The starting design is an antibody Fv modelled against the Carrier domain-containing protein from Musicola, where it sits across a largely acidic surface of helices and loops. Every structure and every effect on binding described here is predicted by computation, not measured.

Target sequence: MSLDLYYDDVVAAIGLVLETDDLSELSPHTHLERDLGFTSGVFIELLMYLEERVDDLSINPVTLDTEQIATIEALCRFIHTQRENNASCA

Starting design: VH: QVQLQESGPGLVKPSETLSLTCTVSGYSIDRDYAWGWIRQPPGKGLEWIGSINHEGFKYYNPSLKTRVTISVDTSKNQFSLKLSSVTAADTAVYYCARGERTKYDGSSRNTRGFHIWGQGTMVTVSS VL: QSALTQPPSASGSPGQSVTISCTGTSSDIGLFDGVSWYQQHPGKAPKLMIYEVSKRPSGVPDRFSGSKSGNTASLTVSGLQAEDEADYYCSSYAGYSTHVFGGGTKLTVL

In silico complex, binder last:
Amino acid sequence: MSLDLYYDDVVAAIGLVLETDDLSELSPHTHLERDLGFTSGVFIELLMYLEERVDDLSINPVTLDTEQIATIEALCRFIHTQRENNASCA
Amino acid sequence: QVQLQESGPGLVKPSETLSLTCTVSGYSIDRDYAWGWIRQPPGKGLEWIGSINHEGFKYYNPSLKTRVTISVDTSKNQFSLKLSSVTAADTAVYYCARGERTKYDGSSRNTRGFHIWGQGTMVTVSS
Amino acid sequence: QSALTQPPSASGSPGQSVTISCTGTSSDIGLFDGVSWYQQHPGKAPKLMIYEVSKRPSGVPDRFSGSKSGNTASLTVSGLQAEDEADYYCSSYAGYSTHVFGGGTKLTVL
Repeated sequence: MSLDLYYDDVVAAIGLVLETDDLSELSPHTHLERDLGFTSGVFIELLMYLEERVDDLSINPVTLDTEQIATIEALCRFIHTQRENNASCA
Repeated sequence: QVQLQESGPGLVKPSETLSLTCTVSGYSIDRDYAWGWIRQPPGKGLEWIGSINHEGFKYYNPSLKTRVTISVDTSKNQFSLKLSSVTAADTAVYYCARGERTKYDGSSRNTRGFHIWGQGTMVTVSS
Repeated sequence: QSALTQPPSASGSPGQSVTISCTGTSSDIGLFDGVSWYQQHPGKAPKLMIYEVSKRPSGVPDRFSGSKSGNTASLTVSGLQAEDEADYYCSSYAGYSTHVFGGGTKLTVL
């Protein structure tokens, strides 16, 4: 899976959460909690921005395992999996 | 037709700030795409300096980041480059360019290709 | 120095095929499909020949083709013509939301 499918949407959503317009320090290896200080409330805000930016994405925050989205790369892969599951149910 | 044109001083003294403007005609800069600055020292290769996308998010070359500012003036349909503390190593042809996007599978992404380029402007750093 | 490695030169006779390589890392090429190739004639701005690894912009002849395998991208110019003599640069979307250029390859048509 190429990260190009979701990477720009993910880093833009992170920029909105962090209230920054400079995305130069973000990479696939950036850890959301360790490197960016994300808390559970911040993760929910991030998910809201992602659902707005990515078509046909719906994430249940109650069942979310935050270890599956620990890094930007992991989050991109998680989004892809969620959208593939939605497409197979259509 | 979409056209990009660089403007600014051709000569800058060492330690001063290099300042260039790219004027975009035929397309609104805040509507879509990424807008980038690339330079080429005489006889050498291309070096990406940084980009700004239509939402105002900025991306800088890590080797230049401490000295680079890219900004947008939407009322003039322009984006600008400032490079501080210049030395002779900053002598180059400076290009502005538009980075294209492709909508794919219900998601948007940049193609990372620069399809449209300005003609370039030579900036010499000399005392 | 650039993060993408290209041979400094390449050559071929008219009608032949030439392949130019561009090697990076997984963060440069392997994880992303953002590889582009640019042609530059002396004194001119670069012209985009290939984007997204293998796609051609409108107006670029199909004798220009691109591919990648692992961390190496390739530009193939088939049916080589005199006007193909130019400098060629690869670029990629790098993993820090950045663009990286190769050092360039001077293609000579013999």

The prefixes H: and L: mark the binder's heavy and light chains, and unprefixed residues belong to the target. Numbering is sequential along each chain.

In CDR-H2, H:Phe57 lies against target Ala12, Gly15, Leu16, Asp21 and Leu23. Salt bridges join H:Glu55 to Arg53, H:Lys58 to Asp21, and the framework residue H:Lys65 to Asp22 and Glu25. CDR-H3 reaches Asp8 through H:Asn110 and H:Arg112. In the light chain, L:Phe32 covers Leu3, Asp4, Tyr7 and Pro28, while CDR-L3 gathers around Tyr7. Each variant is made from, and compared with, the best design so far, called the parent sequence.

## Variant 1

Changing H:Glu55 to Asp and L:Asp33 to Glu lowers predicted affinity. Both edits preserve charge but alter reach. The shorter heavy-chain acid may miss Arg53, while the longer light-chain acid may worsen an existing repulsion with Asp4. The variant has no reliable pose, and the two effects cannot be separated.

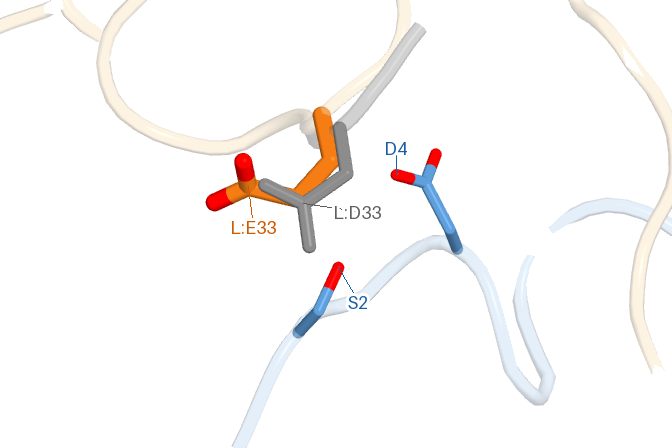
L:Asp33 to Glu beside target Ser2 and Asp4, with the old side chain gray, the new one orange and target residues blue. In every panel, a dashed line is a polar contact in that particular model; only those that persist from model to model count as bonds in the text.

## Variant 2

With H:Phe57 to Thr and L:Tyr96 to Arg, the design is inferior by the score. Two aromatic rings disappear, one from the patch around Leu16 and Leu23 and one from Ser27. Lost packing is a plausible cause, although the new arrangement is uncertain and either edit could be responsible.

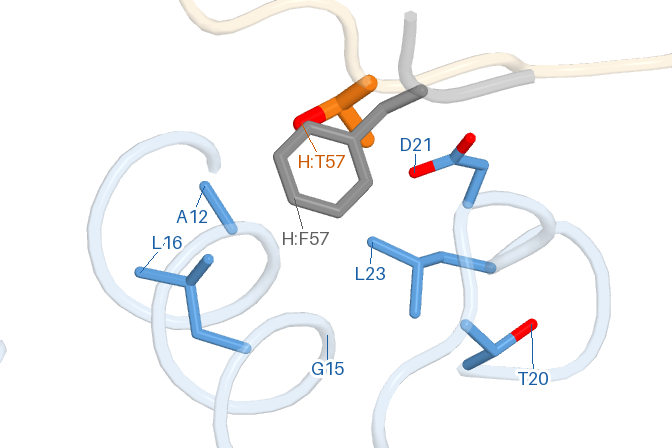
H:Phe57 to Thr among target Ala12, Gly15, Leu16, Asp21 and Leu23.

## Variant 3

L:Ser97 to Gly makes predicted affinity fall. The serine hydrogen-bonds to Tyr7, and glycine has no side chain to offer the tyrosine. It may also loosen the loop, though the complex is too poorly defined to confirm this.

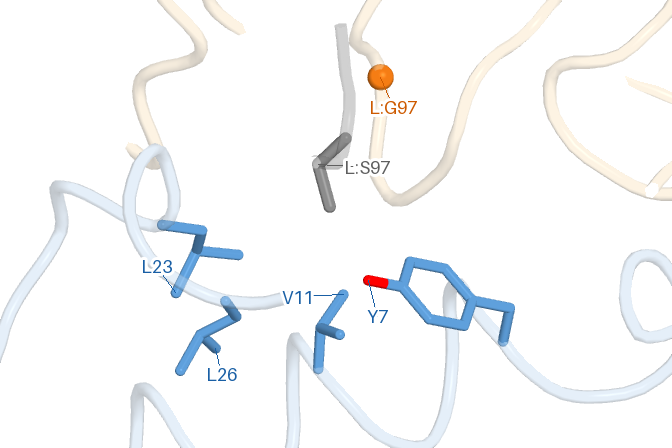
L:Ser97 to Gly, overlaid on the earlier pose, with target Tyr7, Val11, Leu23 and Leu26.

## Variant 4

After H:Glu55 to Trp, predicted affinity is far lower. A bulky, neutral indole cannot replace the salt bridge to Arg53. No dependable pose emerges, but this result and variant 1 are both consistent with a need for an acid of glutamate's length.

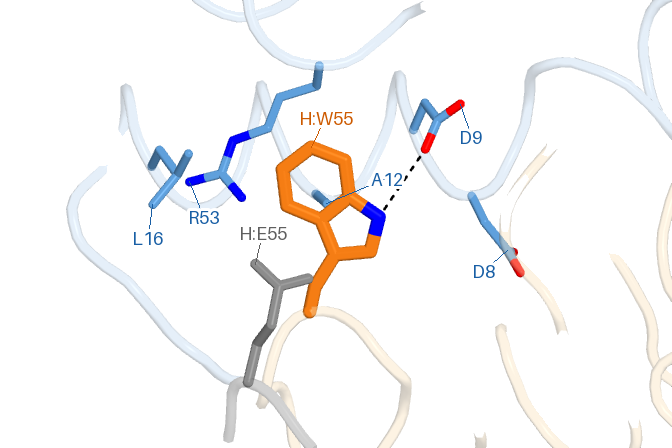
H:Glu55 to Trp near target Ala12, Leu16 and Arg53.

## Variant 5

H:Arg112 to His leaves predicted affinity about the same. The salt bridge to Asp8 gives way to a glancing contact, while L:Leu31 gains packing against Pro28 and L:Tyr96 against Ser24. These gains may offset the loss. The parent sequence keeps its arginine.

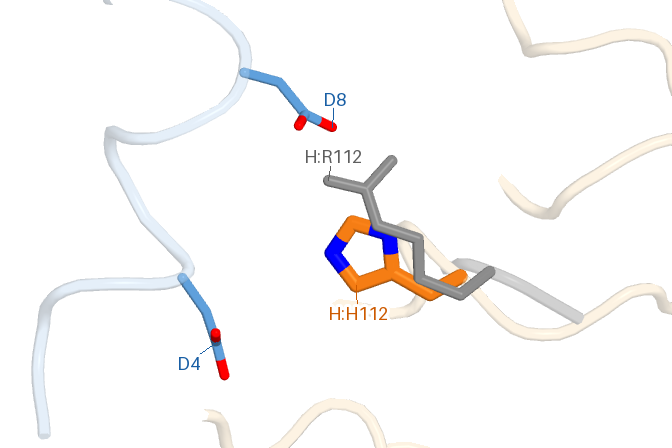
H:Arg112 to His beside target Asp4 and Asp8.

## Variant 6

The edit L:Leu31 to Arg is far inferior by the score. The leucine rests against target Leu3, and their backbones share a hydrogen bond. A long, charged side chain probably suits this nonpolar contact poorly, although the variant cannot be placed with confidence.

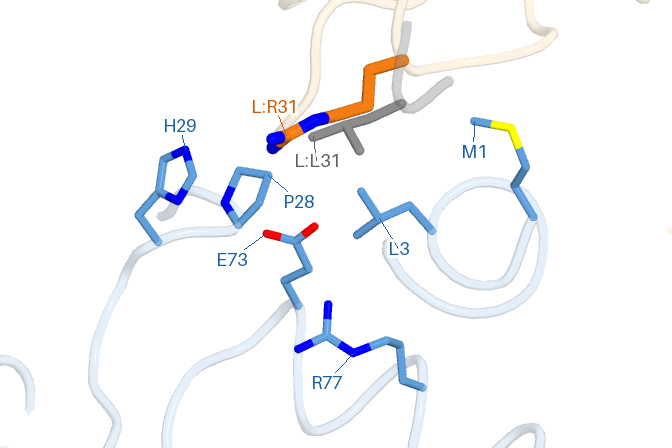
L:Leu31 to Arg with target Met1, Leu3, Pro28, Glu73 and Arg77.

## Variant 7

Predicted affinity falls when H:Asn110 to Gln is paired with L:Ser97 to Trp. The original residues hydrogen-bond to Asp8 and Tyr7, respectively. Both replacements are larger and may not fit, but without a trustworthy pose or separate edits, neither can be singled out.

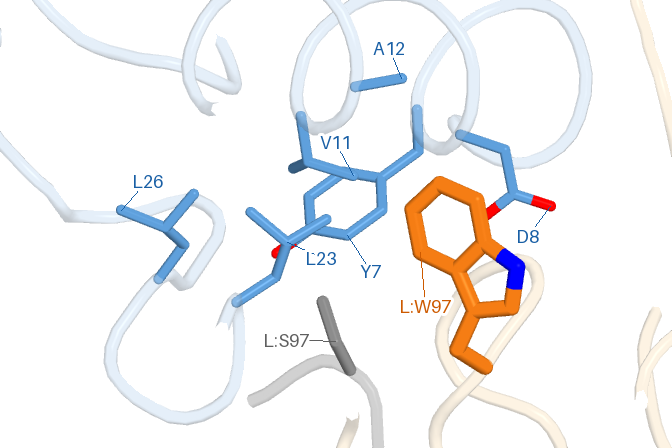
L:Ser97 to Trp, overlaid on the earlier pose, with target Tyr7, Asp8, Val11 and Leu23.

## Variant 8

Combining L:Phe32 to Trp with L:Ser97 to Pro raises predicted affinity. The tryptophan retains packing against Leu3, Tyr7 and Pro28, though not Asp4. Proline replaces the hydrogen bond to Tyr7 with packing, and L:Leu31 loses its backbone bond to Leu3.

A broader aromatic face and a stiffer loop may outweigh the lost bonds, but the credit belongs to the pair. Both edits enter the parent sequence.

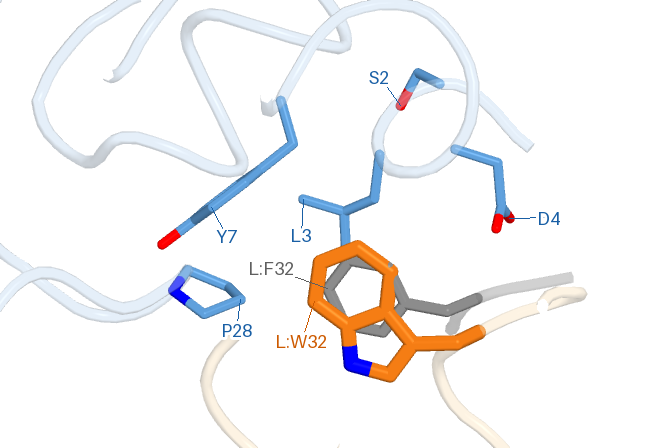
L:Phe32 to Trp among target Leu3, Asp4, Tyr7 and Pro28.

## Variant 9

H:Gly106 to Phe is inferior by the score. The glycine only grazes Arg83, whereas the ring packs against it, but H:Glu100 now lies near the like-charged Asp8. That repulsion, or the loss of glycine's backbone freedom, may cost more than the new packing returns.

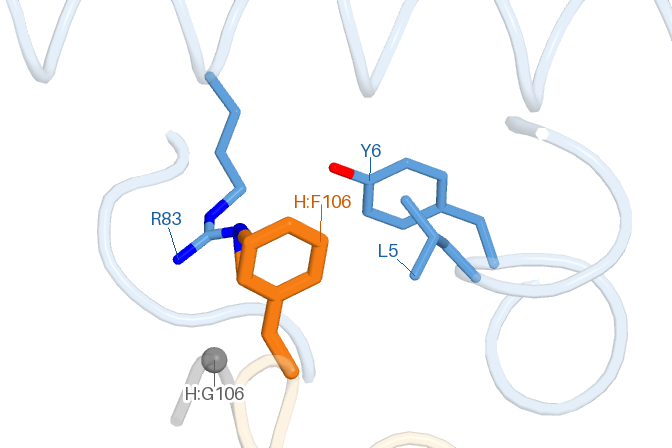
H:Gly106 to Phe near target Leu5, Tyr6 and Arg83.

## Variant 10

With H:Gly56 to Arg, predicted affinity is lower. Either residue merely brushes Asp21, so the added positive charge earns no salt bridge. The contacts do not explain the decline, though the CDR-H2 turn may prefer glycine.

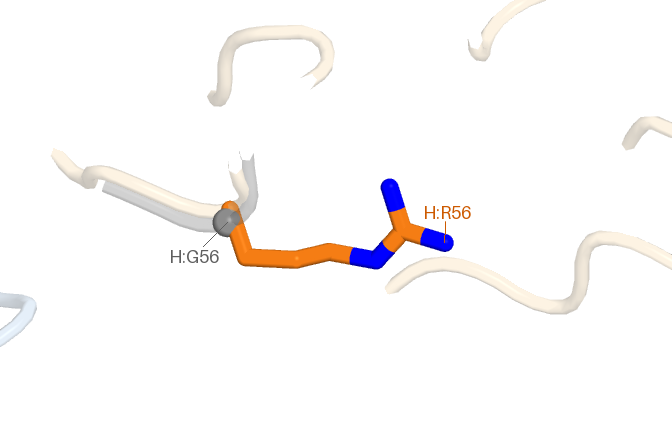
H:Gly56 to Arg, with no target residue near enough to draw.

## Variant 11

With L:Asp28 to Asn, predicted affinity is higher. Neither residue makes a lasting target contact, yet L:Trp32 gains packing against Asp4 and L:Tyr96 against Ser24. Removing a negative charge while preserving size may ease the approach to an acidic surface or help CDR-L1 settle. The edit is carried forward.

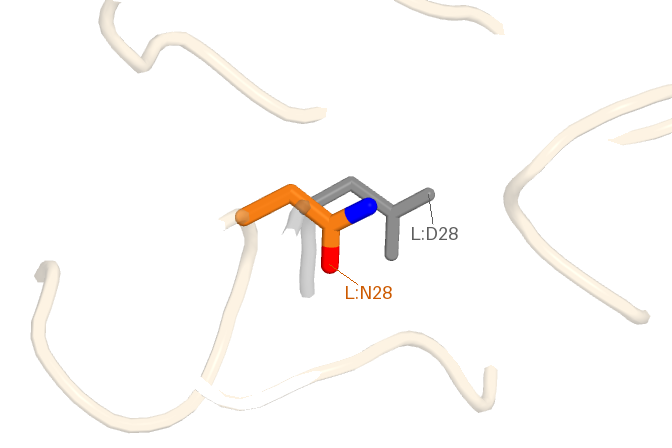
L:Asp28 to Asn, with no target residue within drawing range.

## Variant 12

H:Thr102 to Leu lowers predicted affinity. Both side chains lie against Asp8; elsewhere, H:Tyr104 picks up Val54 while L:Tyr96 lets go of Ser24. A wholly nonpolar leucine may be a poorer neighbour for a carboxylate than the smaller, polar threonine.

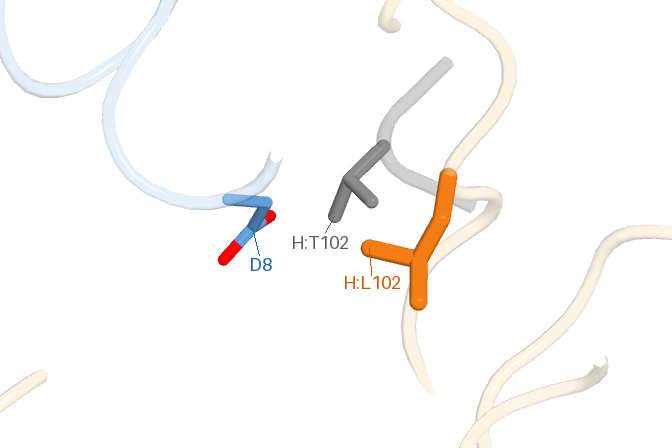
H:Thr102 to Leu beside target Asp8.

## Variant 13

L:Ala94 to Pro together with L:Tyr96 to Arg makes predicted affinity fall sharply. In the parent sequence, the tyrosine spans Ser24, Glu25 and Ser27 and hydrogen-bonds to Glu25. Arginine keeps only Ser27, and a new backbone bond from L:Gly95 to Tyr7 apparently fails to compensate. L:Pro94, like the alanine, has no stable target contact, but could contribute by distorting the loop.

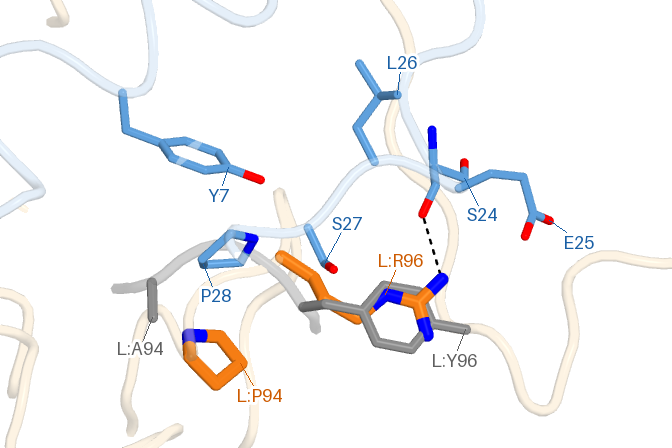
L:Ala94 to Pro and L:Tyr96 to Arg, with target Tyr7 and Ser24 through Pro28.

## Variant 14

Changing L:Gly95 to Ile gives a design far inferior by the score. Glycine skims Tyr7, Leu26, Ser27 and Pro28, while isoleucine holds no steady contact. L:Trp32 loses Asp4 and Tyr7, and L:Tyr96 trades Ser24 for Tyr7. These shifts suggest that a branched side chain cannot fit without displacing the light-chain loops.

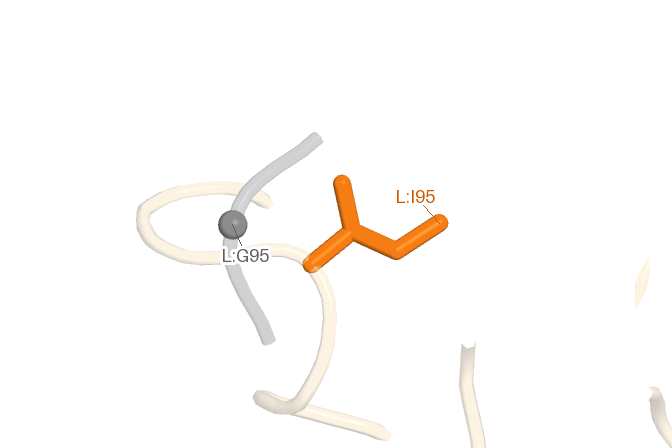
L:Gly95 to Ile, with the old binder overlaid on the new pose and no target residue close enough to show.

## Variant 15

Changing H:Asn110 to Asp gives a design superior by the score. The asparagine, bonded to Asp8 in the starting design, has no persistent target contact by this stage, and neither does the aspartate. H:Tyr104 loses its packing against Leu5, as does L:Trp32 against Asp4, so the contacts leave the gain unexplained. The edit joins the parent sequence.

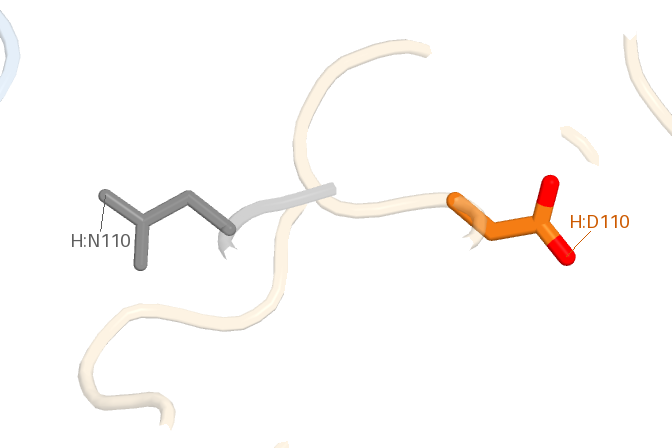
H:Asn110 to Asp, with the old binder overlaid on the new pose and no target residue in drawing range.

## Variant 16

Predicted affinity falls with L:Tyr96 to Gly. Packing along Ser24, Glu25 and Ser27 and the hydrogen bond to Glu25 give way to a faint touch on Tyr7. L:Tyr93 also loses a hydrogen bond to Asp8. New packing by L:Leu31 against Pro28 and L:Pro97 against Tyr7 seems too little to replace them.

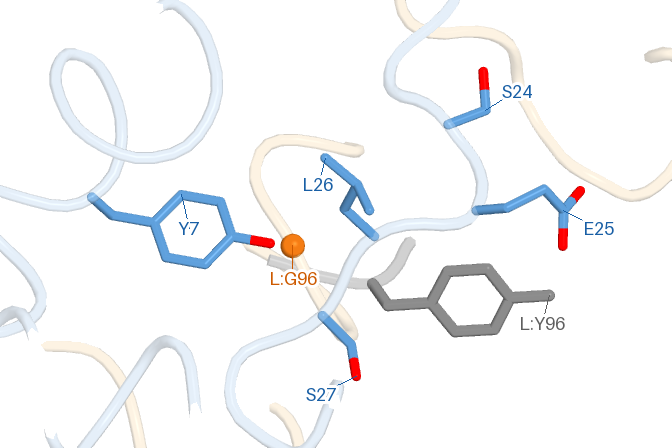
L:Tyr96 to Gly with target Tyr7 and Ser24 through Ser27.

## Variant 17

The combination of L:Gly95 to Asp and L:Tyr96 to Gly is inferior by the score. The aspartate hydrogen-bonds to Ser27, and some packing appears elsewhere. However, the tyrosine's contacts largely vanish, L:Tyr93 loses its bond to Asp8, and H:Glu100 approaches that same acid. The new contacts apparently cannot rescue the loss seen in variant 16.

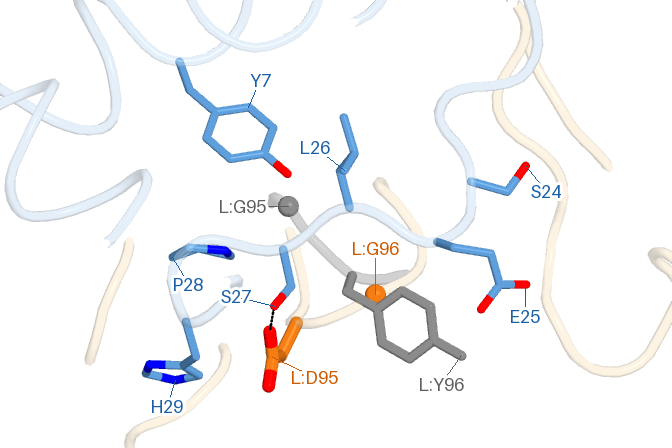
L:Gly95 to Asp and L:Tyr96 to Gly, with target Tyr7 and Ser24 through His29.

## Variant 18

When H:Asp30 to Ser accompanies L:Gly95 to Asp, predicted affinity is far lower. Neither residue at the heavy-chain position engages the target steadily, and L:Asp95 only grazes Ser27 and Pro28. L:Tyr96 loses its Ser24 packing and Glu25 hydrogen bond, and L:Tyr93 its bond to Asp8. As in variant 14, replacing the glycine may unsettle its neighbours, although the heavy-chain edit could contribute.

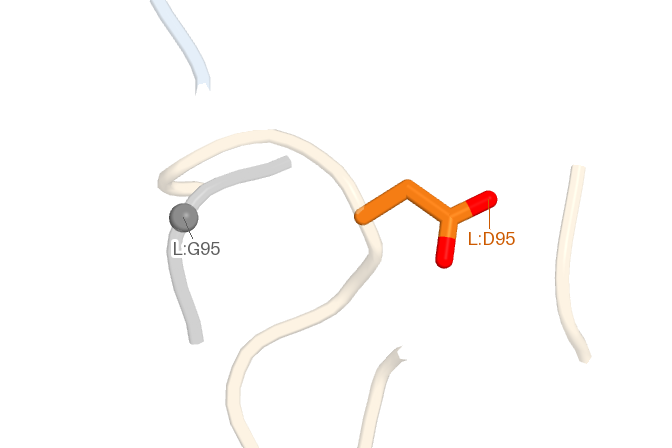
L:Gly95 to Asp, with the old binder overlaid on the new pose and no target residue near enough to appear.

## The final design and what the target favors

The best design is variant 15, which carries L:Asp28 to Asn, L:Phe32 to Trp, L:Ser97 to Pro and H:Asn110 to Asp. Its predicted affinity is far higher than that of the starting design, and its interface is modelled with confidence.

Final design: VH: QVQLQESGPGLVKPSETLSLTCTVSGYSIDRDYAWGWIRQPPGKGLEWIGSINHEGFKYYNPSLKTRVTISVDTSKNQFSLKLSSVTAADTAVYYCARGERTKYDGSSRDTRGFHIWGQGTMVTVSS VL: QSALTQPPSASGSPGQSVTISCTGTSSNIGLWDGVSWYQQHPGKAPKLMIYEVSKRPSGVPDRFSGSKSGNTASLTVSGLQAEDEADYYCSSYAGYPTHVFGGGTKLTVL

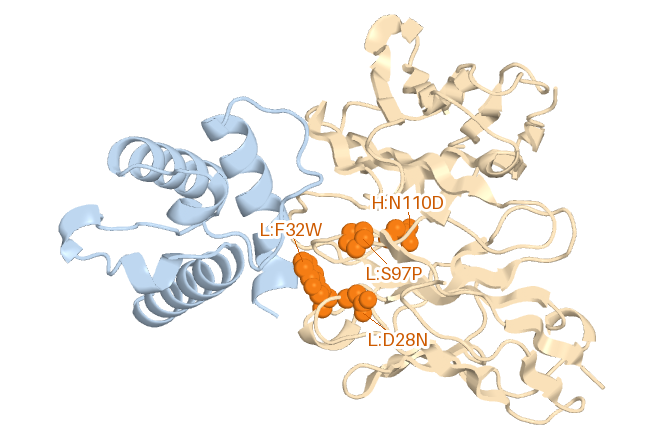
The final complex, with the target pale blue, the binder pale orange and side chains that differ from the start as orange spheres.

On the heavy chain, the predictions favor keeping the aromatic H:Phe57 against the Leu16 and Leu23 patch, with complementary charges around it: H:Glu55 for Arg53, and H:Lys58 and H:Lys65 for the acidic loop. The lysines, like the packing residues H:Tyr59 and H:Tyr60, retain their contacts but are untested by edits. H:Arg112 ends up paired with Asp4, although histidine is tolerated there in the starting design.

On the light chain, they favor nonpolar L:Leu31 against Leu3 and a broad L:Trp32 over Leu3, Tyr7 and Pro28, in combination with L:Pro97. Tyrosines supply hydrogen bonds, L:Tyr93 to Asp8 and L:Tyr96 to Glu25, with the latter also packing along the target loop. Away from direct contact, neutral L:Asn28 and acidic H:Asp110 are both preferred, so no simple rule about net charge applies.

The predictions argue against putting larger residues at L:Gly95, H:Gly56 or H:Gly106, removing the interface's aromatic rings, or placing hydrophobic bulk at H:Glu55 or H:Thr102. They also discourage adding arginine merely because the target is acidic, since every variant that introduces one has lower predicted affinity.